The binder covers a surface of this DUF427 domain-containing protein that is rich in aromatic side chains. Tyrosines and tryptophans sit on neighbouring strands, and the loops around them add a proline, a phenylalanine and a few charged residues. The family name marks it as a domain of unknown function. The binder is a small helical protein of 70 residues. Structures and outcomes alike are computed, read from how well a structure prediction model rates each interface; nothing here is measured.

Target sequence: MGVIIREKNSGTPLAEAVAGRGLLTYEGNLYYDSRLVNHQVLRMSDRTYTCPFKGTCRWVDFVDPQGQLVQDVAWVYADPKTGHEAIKDRFGFYAGSRGATRQDDPR
Starting binder sequence: DKEEEIRELIKSRLQNPPDSEEKMYEAFREVAELLKANGLSTELLRDVAERNVPPGDVQMRIILRVLREN

Folding the sequences together gives this model.
């Protein structure tokens, strides 16, 4: 049983975890180990967000094979503040009705 | 354009957060009041935040509380 996250419009897989391996639930978000991520369709952007408690993350964009860009499909904390090290280099994906990704059910 | 000015103000505040939740709340409550004073929907605050803040982050939680209470 696995968990897969896809870009909503194309259905392109962005990350997949087999039997839940490599997933971390942290503060209500599901973070994927970088080894599970389809880096070929993802591009780390220069846009950042700074949480006063967790530190600064960089946004990640989706680029389809034709070069179409969907911004901010994921975020990554490369150097989280003390106490938040568990999420270092993991990918959180922006899902739900307001995000550009969807998590597929294992059914 | 006043809407664009306020959008930039919101982005600036999101990029330079104070270090307490109370100060965050007051900063965004002030934005909500500014939007109302200019005849703009307070949903603009949510709109800008959703494009700039990861879901579940402290700033998003605070903004949603401001919108709920004001």

In the starting model, much of the contact comes from the binder loop between its third and fourth helices. There, Val53, Pro54, Pro55 and Asp57 meet the target's Asn29, Tyr49, Cys51, Lys54, Trp59, Trp75 and Tyr94. To one side, the binder's Pro17, Met24 and Val58 lie against the target's Pro52 and Phe53. To the other, the binder's Glu50 forms a salt bridge with the target's Arg98, and its backbone hydrogen-bonds to the target's Tyr94. Gln59 adds a hydrogen bond to the target's Tyr49. Each round below starts from the parent sequence, meaning the best design so far.

The first round is Asp57Ser, in the loop just before the fourth helix. Asp57 hydrogen-bonds to the target's Tyr49, packs against Tyr49 and Cys51, and forms a salt bridge with the target's Lys54. For the Asp57Ser variant, the predicted binding affinity declines sharply, and the parent sequence stays as it is. The model does not place Ser57 reliably, so no new contact can be read. A likely reason for the drop is that serine has no charge to offer Lys54.

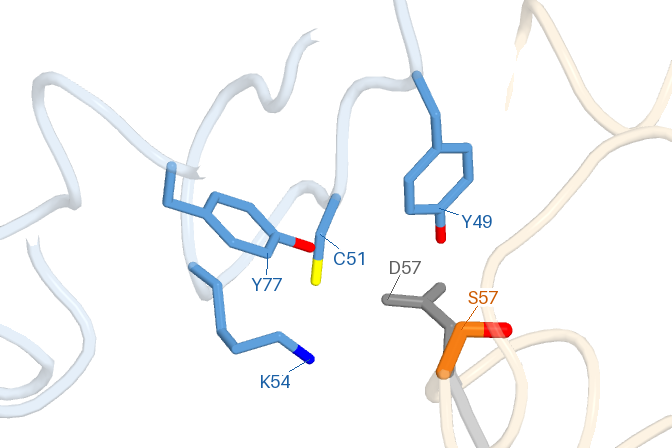
Asp57Ser, with the old side chain in gray, the new one in orange and the target's Tyr49, Cys51, Lys54 and Tyr77 in blue. Dashes in these pictures mark polar contacts in a single prediction; the discussion ignores those that don't recur across predictions.

The next round is Asp57Leu, at the same loop position, where the aspartate has the same hydrogen bond, packing and salt bridge to lose. Predicted binding deteriorates greatly versus the parent sequence, which is kept. The position of Leu57 is again uncertain. Leucine is uncharged and nonpolar, so it probably fails for want of the negative charge that faces the target's Lys54.

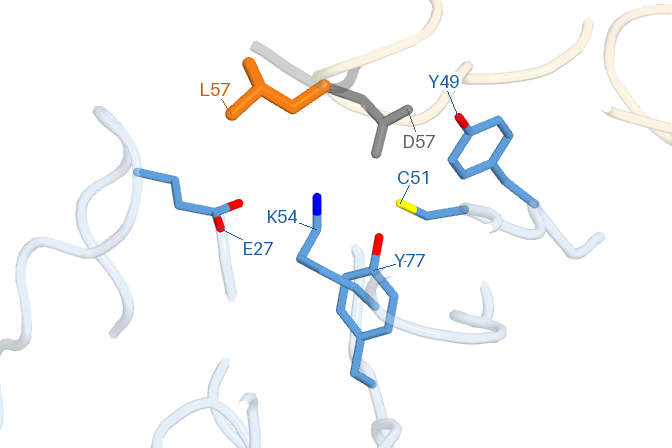
Asp57Leu, laid onto the earlier design's pose, near the target's Glu27, Tyr49, Cys51, Lys54 and Tyr77.

Pro54Gln follows, in the middle of the same loop. Pro54 packs against three aromatic residues of the target: Tyr49, Trp59 and Trp75. The variant is predicted to bind the target far less strongly than the parent sequence, which carries on unchanged. No dependable placement emerges for Gln54. The likely trouble is a longer, polar side chain where a compact nonpolar one had been among aromatic rings.

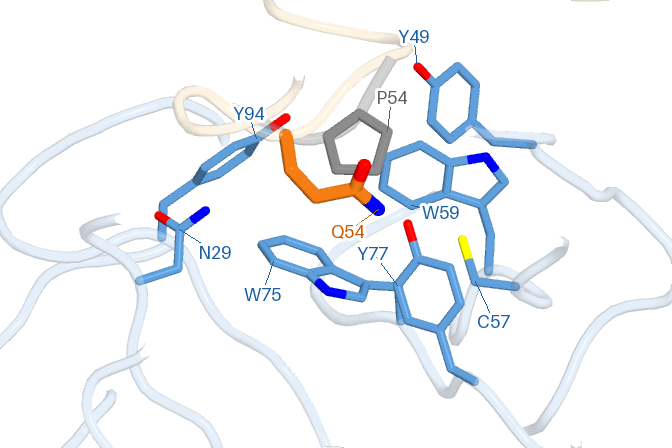
Pro54Gln, with the target's Asn29, Tyr49, Cys57, Trp59, Trp75, Tyr77 and Tyr94.

Arg46Trp changes the third helix. Arg46 lies close to the target's Arg98, a pairing of like charges. For this variant, target affinity is predicted to be similar to that of the parent sequence, and the substitution is not carried forward. Trp46 finds no lasting contact with the target. Elsewhere, the binder's Arg51 now comes near Arg98, and Val58 no longer packs against the target's Pro52. One unfavorable charge pairing seems to replace another, which may be why so little changes.

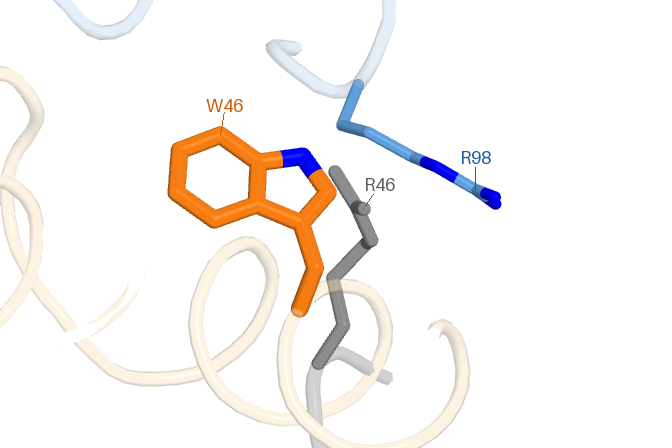
Arg46Trp, with the target's Arg98.

Met60Arg is a substitution in the fourth helix, where Met60 has no steady contact with the target. For the Met60Arg variant, the predicted binding affinity improves. Arg60 becomes part of the parent sequence from here on. It hydrogen-bonds to the target's Tyr94, and the binder's Arg46 no longer sits close to the target's Arg98. The probable gain is a polar contact that methionine's side chain is poorly suited to make.

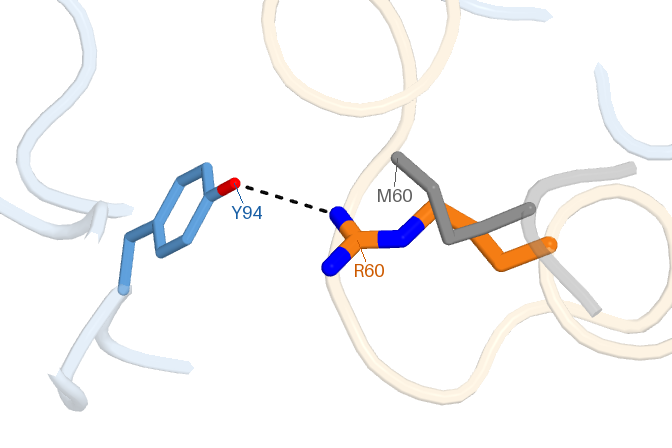
Met60Arg, with the target's Tyr94.

Leu14His/Pro55Ser joins a first-helix substitution to one in the central loop. Leu14 only grazes the target's Tyr49 and Thr50. Pro55 packs against the target's Trp75 and Tyr94, while its backbone hydrogen-bonds to Asn29. Predicted binding falls steeply versus the parent sequence, which is retained. His14 keeps the same light touch, and Ser55 keeps the backbone hydrogen bond but loses the packing. Val58 also leaves the target's Pro52. Small, polar serine offers the aromatic residues little, which probably contributes, though the pair does not separate the two effects.

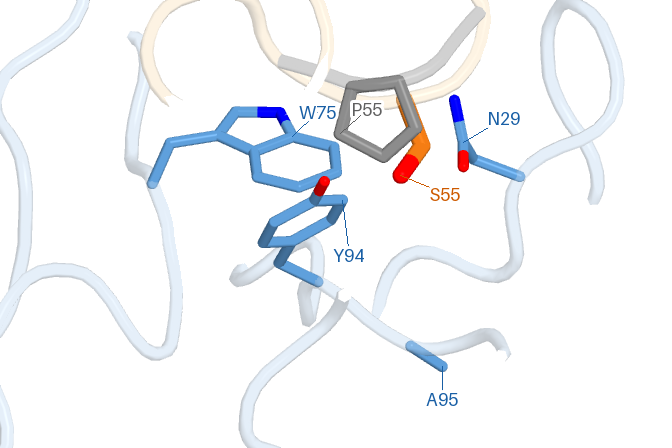
Pro55Ser, from the Leu14His/Pro55Ser variant, with the target's Asn29, Trp75, Tyr94 and Ala95.

Glu21Gly/Asp57Asn pairs a second-helix substitution with another at the loop aspartate. Glu21 has only a glancing contact with the target's Phe53, while Asp57 holds its hydrogen bond to Tyr49, its packing and its salt bridge with Lys54. The variant is predicted to bind far more weakly than the parent sequence, so neither substitution is kept. Gly21 touches nothing steadily. Asn57 still packs against Tyr49 and hydrogen-bonds to the target's Lys54 and Tyr77, but the hydrogen bond to Tyr49 is gone, as is Val58's packing on Pro52. Asparagine is close to aspartate in size but neutral, so lost charge is a likely part of the drop; the share due to Glu21Gly is unknown.

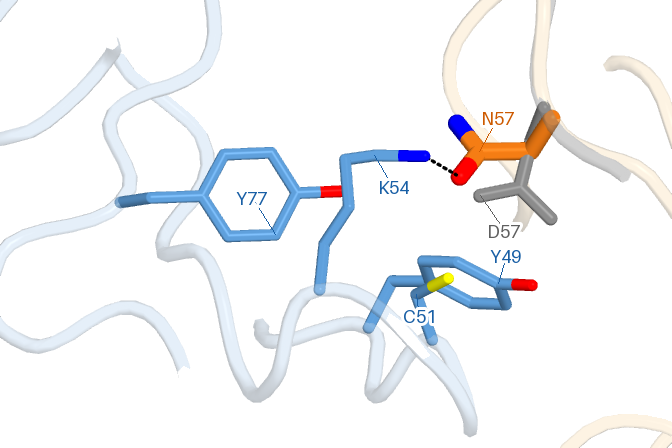
Asp57Asn, from the Glu21Gly/Asp57Asn variant, with the target's Tyr49, Cys51, Lys54 and Tyr77.

Asn52Tyr falls near the end of the third helix, where Asn52 just brushes the target's Tyr49 and Trp59. For the Asn52Tyr variant, the predicted affinity holds steady, and the parent sequence keeps Asn52. Tyr52 makes the same slight contact as before. The larger aromatic side chain seems to find no new partner here, in keeping with the flat result.

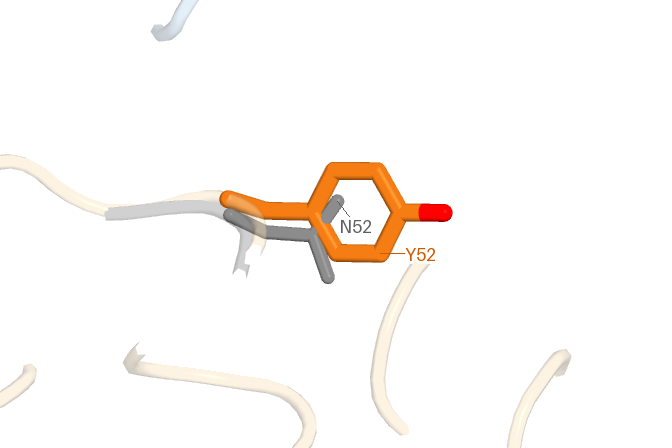
Asn52Tyr, with no target residue close enough to be drawn.

Pro54Arg returns to the proline that packs against the target's Tyr49, Trp59 and Trp75. Predicted binding is much weaker than for the parent sequence, which goes forward unaltered. Arg54 cannot be placed with any certainty. A long, charged side chain is probably a poor replacement for a small nonpolar ring among these aromatic residues.

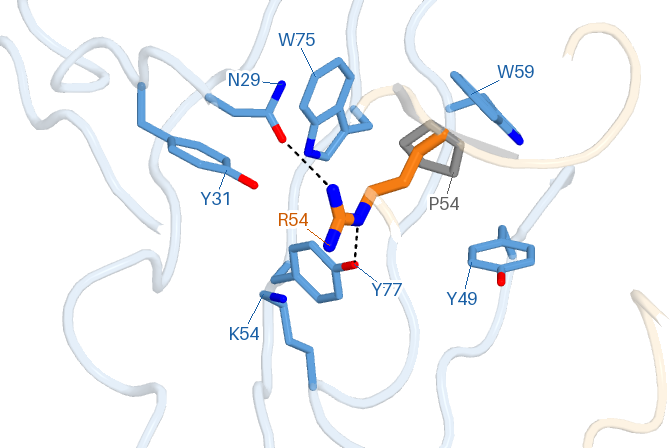
Pro54Arg, with the target's Asn29, Tyr31, Tyr49, Lys54, Trp59, Trp75 and Tyr77.

Asn52Tyr/Pro54Tyr puts two tyrosines close together. Asn52 brushes the target's Tyr49 and Trp59, and Pro54 packs against Tyr49, Trp59 and Trp75. Target affinity for this variant is predicted to be much lower than for the parent sequence, which remains in place. Neither tyrosine has a reliable position. Since Asn52Tyr alone makes little difference, the loss more likely comes from Pro54Tyr or from the combination; tyrosine's bulk may be too much for the space proline fills.

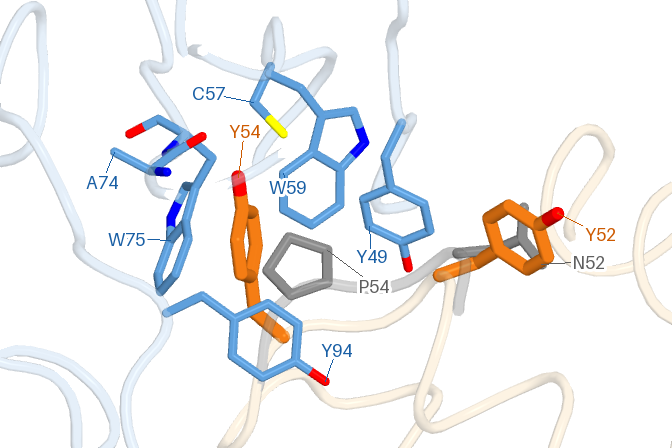
Asn52Tyr/Pro54Tyr, laid onto the earlier design's pose, with the target's Tyr49, Cys57, Trp59, Ala74, Trp75 and Tyr94.

Gly56Arg concerns the loop residue between Pro55 and Asp57. Gly56 lightly touches the target's Glu27 and Asn29. For this variant, the predicted binding affinity drops heavily, and glycine stays in the parent sequence. Where Arg56 goes is unclear. Its positive charge might have suited Glu27, but the result suggests that a large side chain is hard to fit where glycine has none.

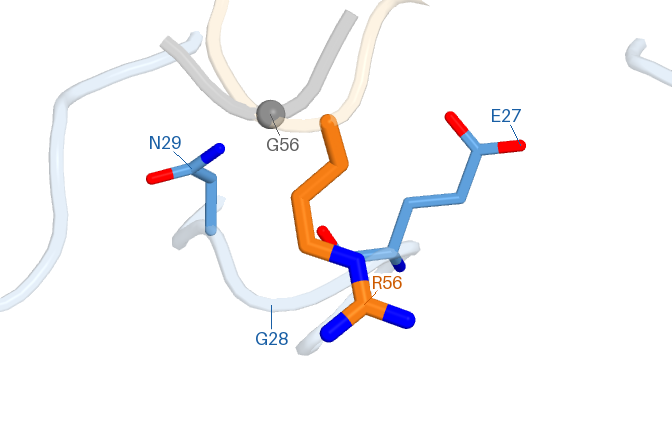
Gly56Arg, with the target's Glu27, Gly28 and Asn29.

Asn52Thr/Asn70Gln combines the end of the third helix with the binder's last residue. Asn52 brushes the target's Tyr49 and Trp59; Asn70 has no steady contact. The variant is predicted to bind the target more strongly than the parent sequence, and both substitutions are carried forward. Thr52 makes the same light contact as Asn52, and Gln70 still touches nothing steadily, while Val58 stops packing against the target's Pro52. The contacts do not explain the gain, and neither substitution can be given the credit.

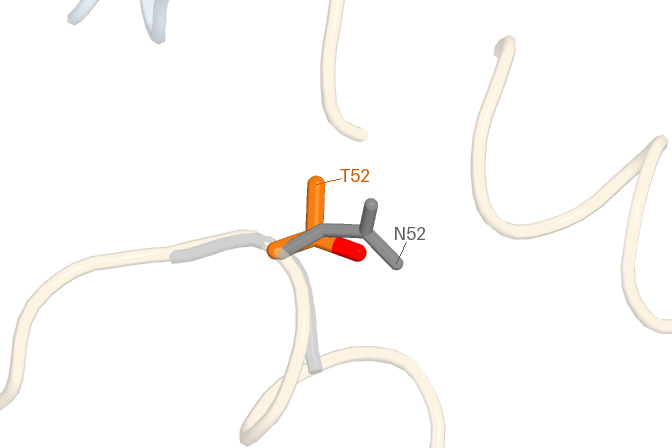
Asn52Thr, from the Asn52Thr/Asn70Gln variant, with no target residue close enough to be drawn.

Pro54Ser comes back to the central proline and its packing against the target's Tyr49, Trp59 and Trp75. Predicted binding deteriorates severely versus the parent sequence, which is unchanged. The model gives no trustworthy position for Ser54. Serine is small enough, but it is polar and offers less nonpolar surface to the aromatic residues, a probable source of the loss.

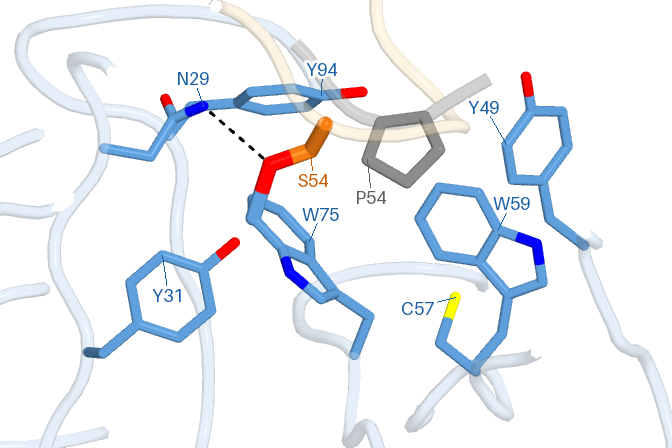
Pro54Ser, with the target's Asn29, Tyr31, Tyr49, Cys57, Trp59, Trp75 and Tyr94.

Pro54Trp/Val58Trp places tryptophan in the loop and at the start of the fourth helix. Pro54 packs against the target's Tyr49, Trp59 and Trp75, and Val58 against the target's Phe53. This variant's target affinity is predicted to be far below that of the parent sequence, so both originals stay. Neither tryptophan is placed convincingly. Bulk is the likely problem, since tryptophan is much larger than either residue it replaces, but the two positions cannot be told apart.

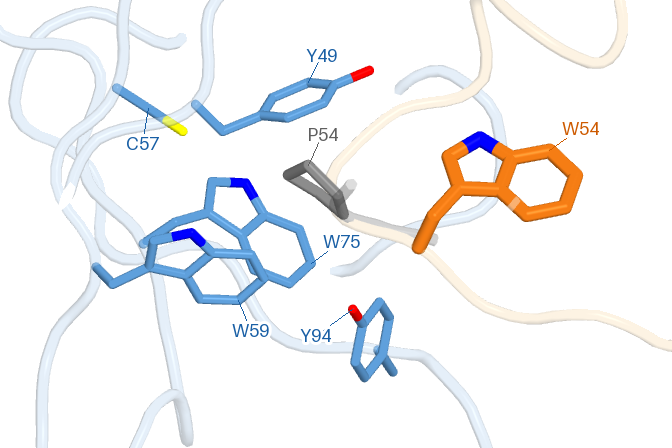
Pro54Trp, from the Pro54Trp/Val58Trp variant, with the target's Tyr49, Cys57, Trp59, Trp75 and Tyr94.

Asp19Phe/Asp57Gln replaces two acidic loop residues. Asp19 skims the target's Pro52 and Phe53. In the current parent sequence, Asp57 hydrogen-bonds to and packs against the target's Tyr49, with a salt bridge to Lys54. For the double variant, predicted affinity declines sharply, and neither substitution is adopted. Both new side chains lack a dependable position. Glutamine is polar but neutral, so the missing charge opposite Lys54 probably matters again, with an unknown contribution from Asp19Phe.

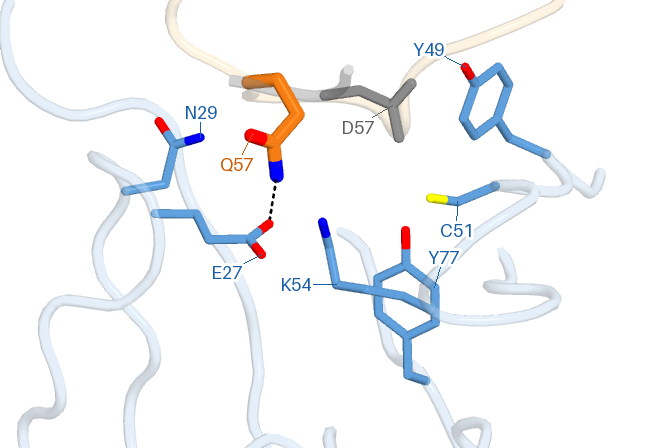
Asp57Gln, from the Asp19Phe/Asp57Gln variant, with the target's Glu27, Asn29, Tyr49, Cys51, Lys54 and Tyr77.

Pro17Asn/Pro54Tyr removes two prolines. Pro17, in the loop after the first helix, packs against the target's Pro52; Pro54 packs against Tyr49, Trp59 and Trp75. The variant is predicted to bind far less strongly than the parent sequence, which keeps both prolines. The model settles on no clear position for Asn17 or Tyr54. Tyrosine's size may again be the difficulty at position 54, while polar asparagine may also weaken the contact with Pro52.

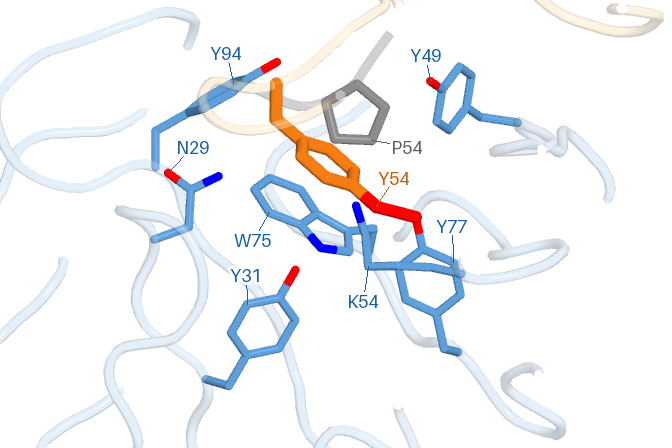
Pro54Tyr, from the Pro17Asn/Pro54Tyr variant, with the target's Asn29, Tyr31, Tyr49, Lys54, Trp75, Tyr77 and Tyr94.

Pro55Val is a single substitution at the second loop proline, whose side chain packs against the target's Trp75 and Tyr94 and whose backbone hydrogen-bonds to Asn29. Predicted binding is greatly weakened versus the parent sequence, and Pro55 remains. Val55 has no well-defined position. Valine is also nonpolar and similar in size, so those properties alone do not seem to be enough; the particular shape of proline may matter.

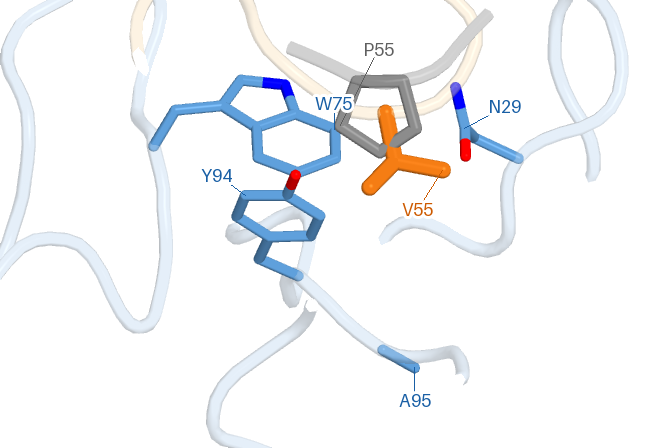
Pro55Val, with the target's Asn29, Trp75, Tyr94 and Ala95.

Val53Met/Pro55Leu alters the loop on both sides of Pro54. Val53 packs against the target's Tyr49, and Pro55 makes its backbone hydrogen bond to Asn29 while packing against Trp75 and Tyr94. Target affinity is predicted to be much lower than for the parent sequence, which stands. Met53 keeps its packing and gains a backbone hydrogen bond to Tyr94. Leu55 hydrogen-bonds through its backbone to Asn29 and Tyr94 but no longer packs against Trp75. The whole binder shifts: Pro54 reaches the target's Cys57, Met24 leaves Pro52, and Asp57 loses its hydrogen bond to and packing on Tyr49. The larger side chains probably disturb the loop, though which one does so is unresolved.

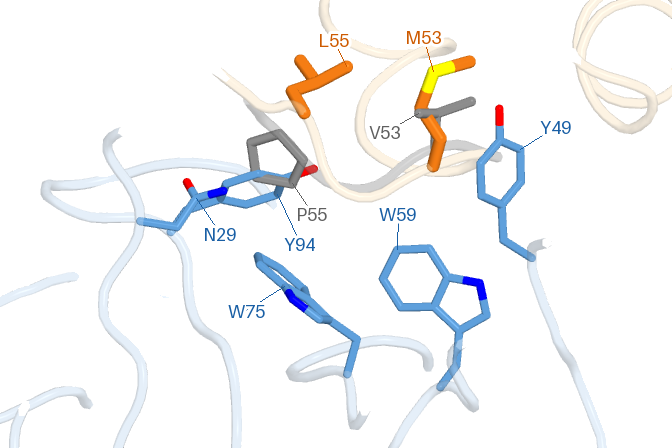
Val53Met/Pro55Leu, with the target's Asn29, Tyr49, Trp59, Trp75 and Tyr94.

Asp19Ser/Glu50Phe changes a loop residue and one in the third helix. Asp19 skims the target's Pro52 and Phe53. Glu50 packs against the target's Arg98 and forms a salt bridge with it, while its backbone hydrogen-bonds to Tyr94. For this variant, the predicted binding affinity declines, and the parent sequence is kept. Ser19 touches only Phe53, and lightly. Phe50 retains the backbone hydrogen bond and the packing on Arg98, but not the salt bridge. Losing that charge pairing is a likely contributor, though Asp19Ser may play a part.

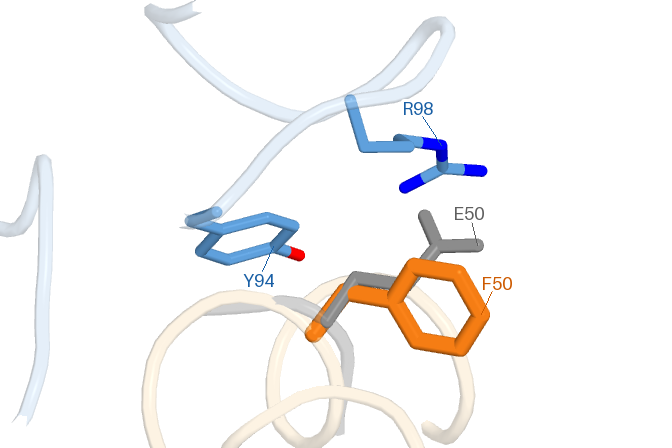
Glu50Phe, from the Asp19Ser/Glu50Phe variant, with the target's Tyr94 and Arg98.

The best design overall is therefore the starting binder with Met60Arg, Asn52Thr and Asn70Gln. It is predicted to bind far more strongly than the start, and its modelled interface is well defined.

Best binder sequence: DKEEEIRELIKSRLQNPPDSEEKMYEAFREVAELLKANGLSTELLRDVAERTVPPGDVQRRIILRVLREQ

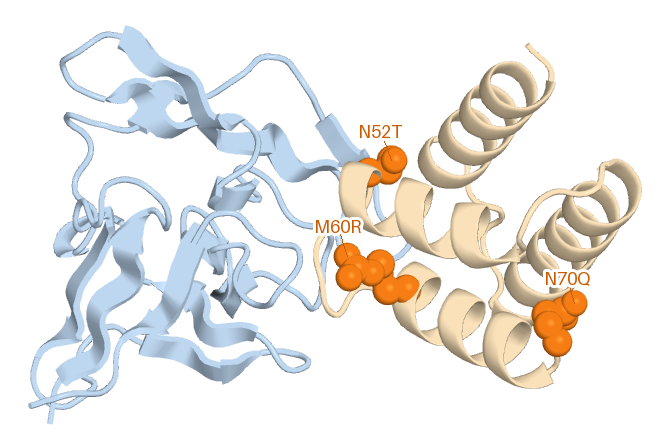
The whole modelled complex, with the target in pale blue, the binder in pale orange, and the side chains that differ from the start shown as orange spheres.

What this target wants, as far as the predictions go, is a compact, nonpolar loop with an acidic residue at its end. At binder position 54 they favor proline, against the target's Tyr49, Trp59 and Trp75. Glutamine, arginine and serine each fare far worse alone, and tyrosine and tryptophan do so in combinations, so both polar and bulky replacements look risky. At position 55 they again favor proline, beside the target's Trp75 and Tyr94. Valine alone is far worse, and the variants containing serine or leucine point the same way. Keeping the backbone hydrogen bond to Asn29 is not enough to rescue those two.

At position 57 the predictions favor aspartate, facing the target's Lys54 and Tyr49. Serine and leucine lose heavily as single substitutions, and asparagine and glutamine do so in pairs; a negative charge is what all four lack. Glycine looks best kept at position 56, though arginine is the only alternative tried. Position 50 probably benefits from an acidic side chain opposite the target's Arg98, a lesson softened by the accompanying change at Asp19.

Around this core, arginine at position 60 is favored for its hydrogen bond to the target's Tyr94. Position 52 tolerates tyrosine and, together with Gln70, accepts threonine, but the source of that paired gain remains open. Pro17, Met24 and Val58 offer nonpolar contact to the target's Pro52 and Phe53. Replacements at 17 and 58 appear only alongside changes at Pro54, so their own importance is unsettled, and Met24 is never varied. The same holds for Gln15, whose side chain hydrogen-bonds to the backbone of the target's Thr48, and for Gln59, which hydrogen-bonds to Tyr49. The predictions favor leaving the loop from Pro54 to Asp57 intact and looking for further gains at its edges, where a substitution can add a contact without giving up one already made.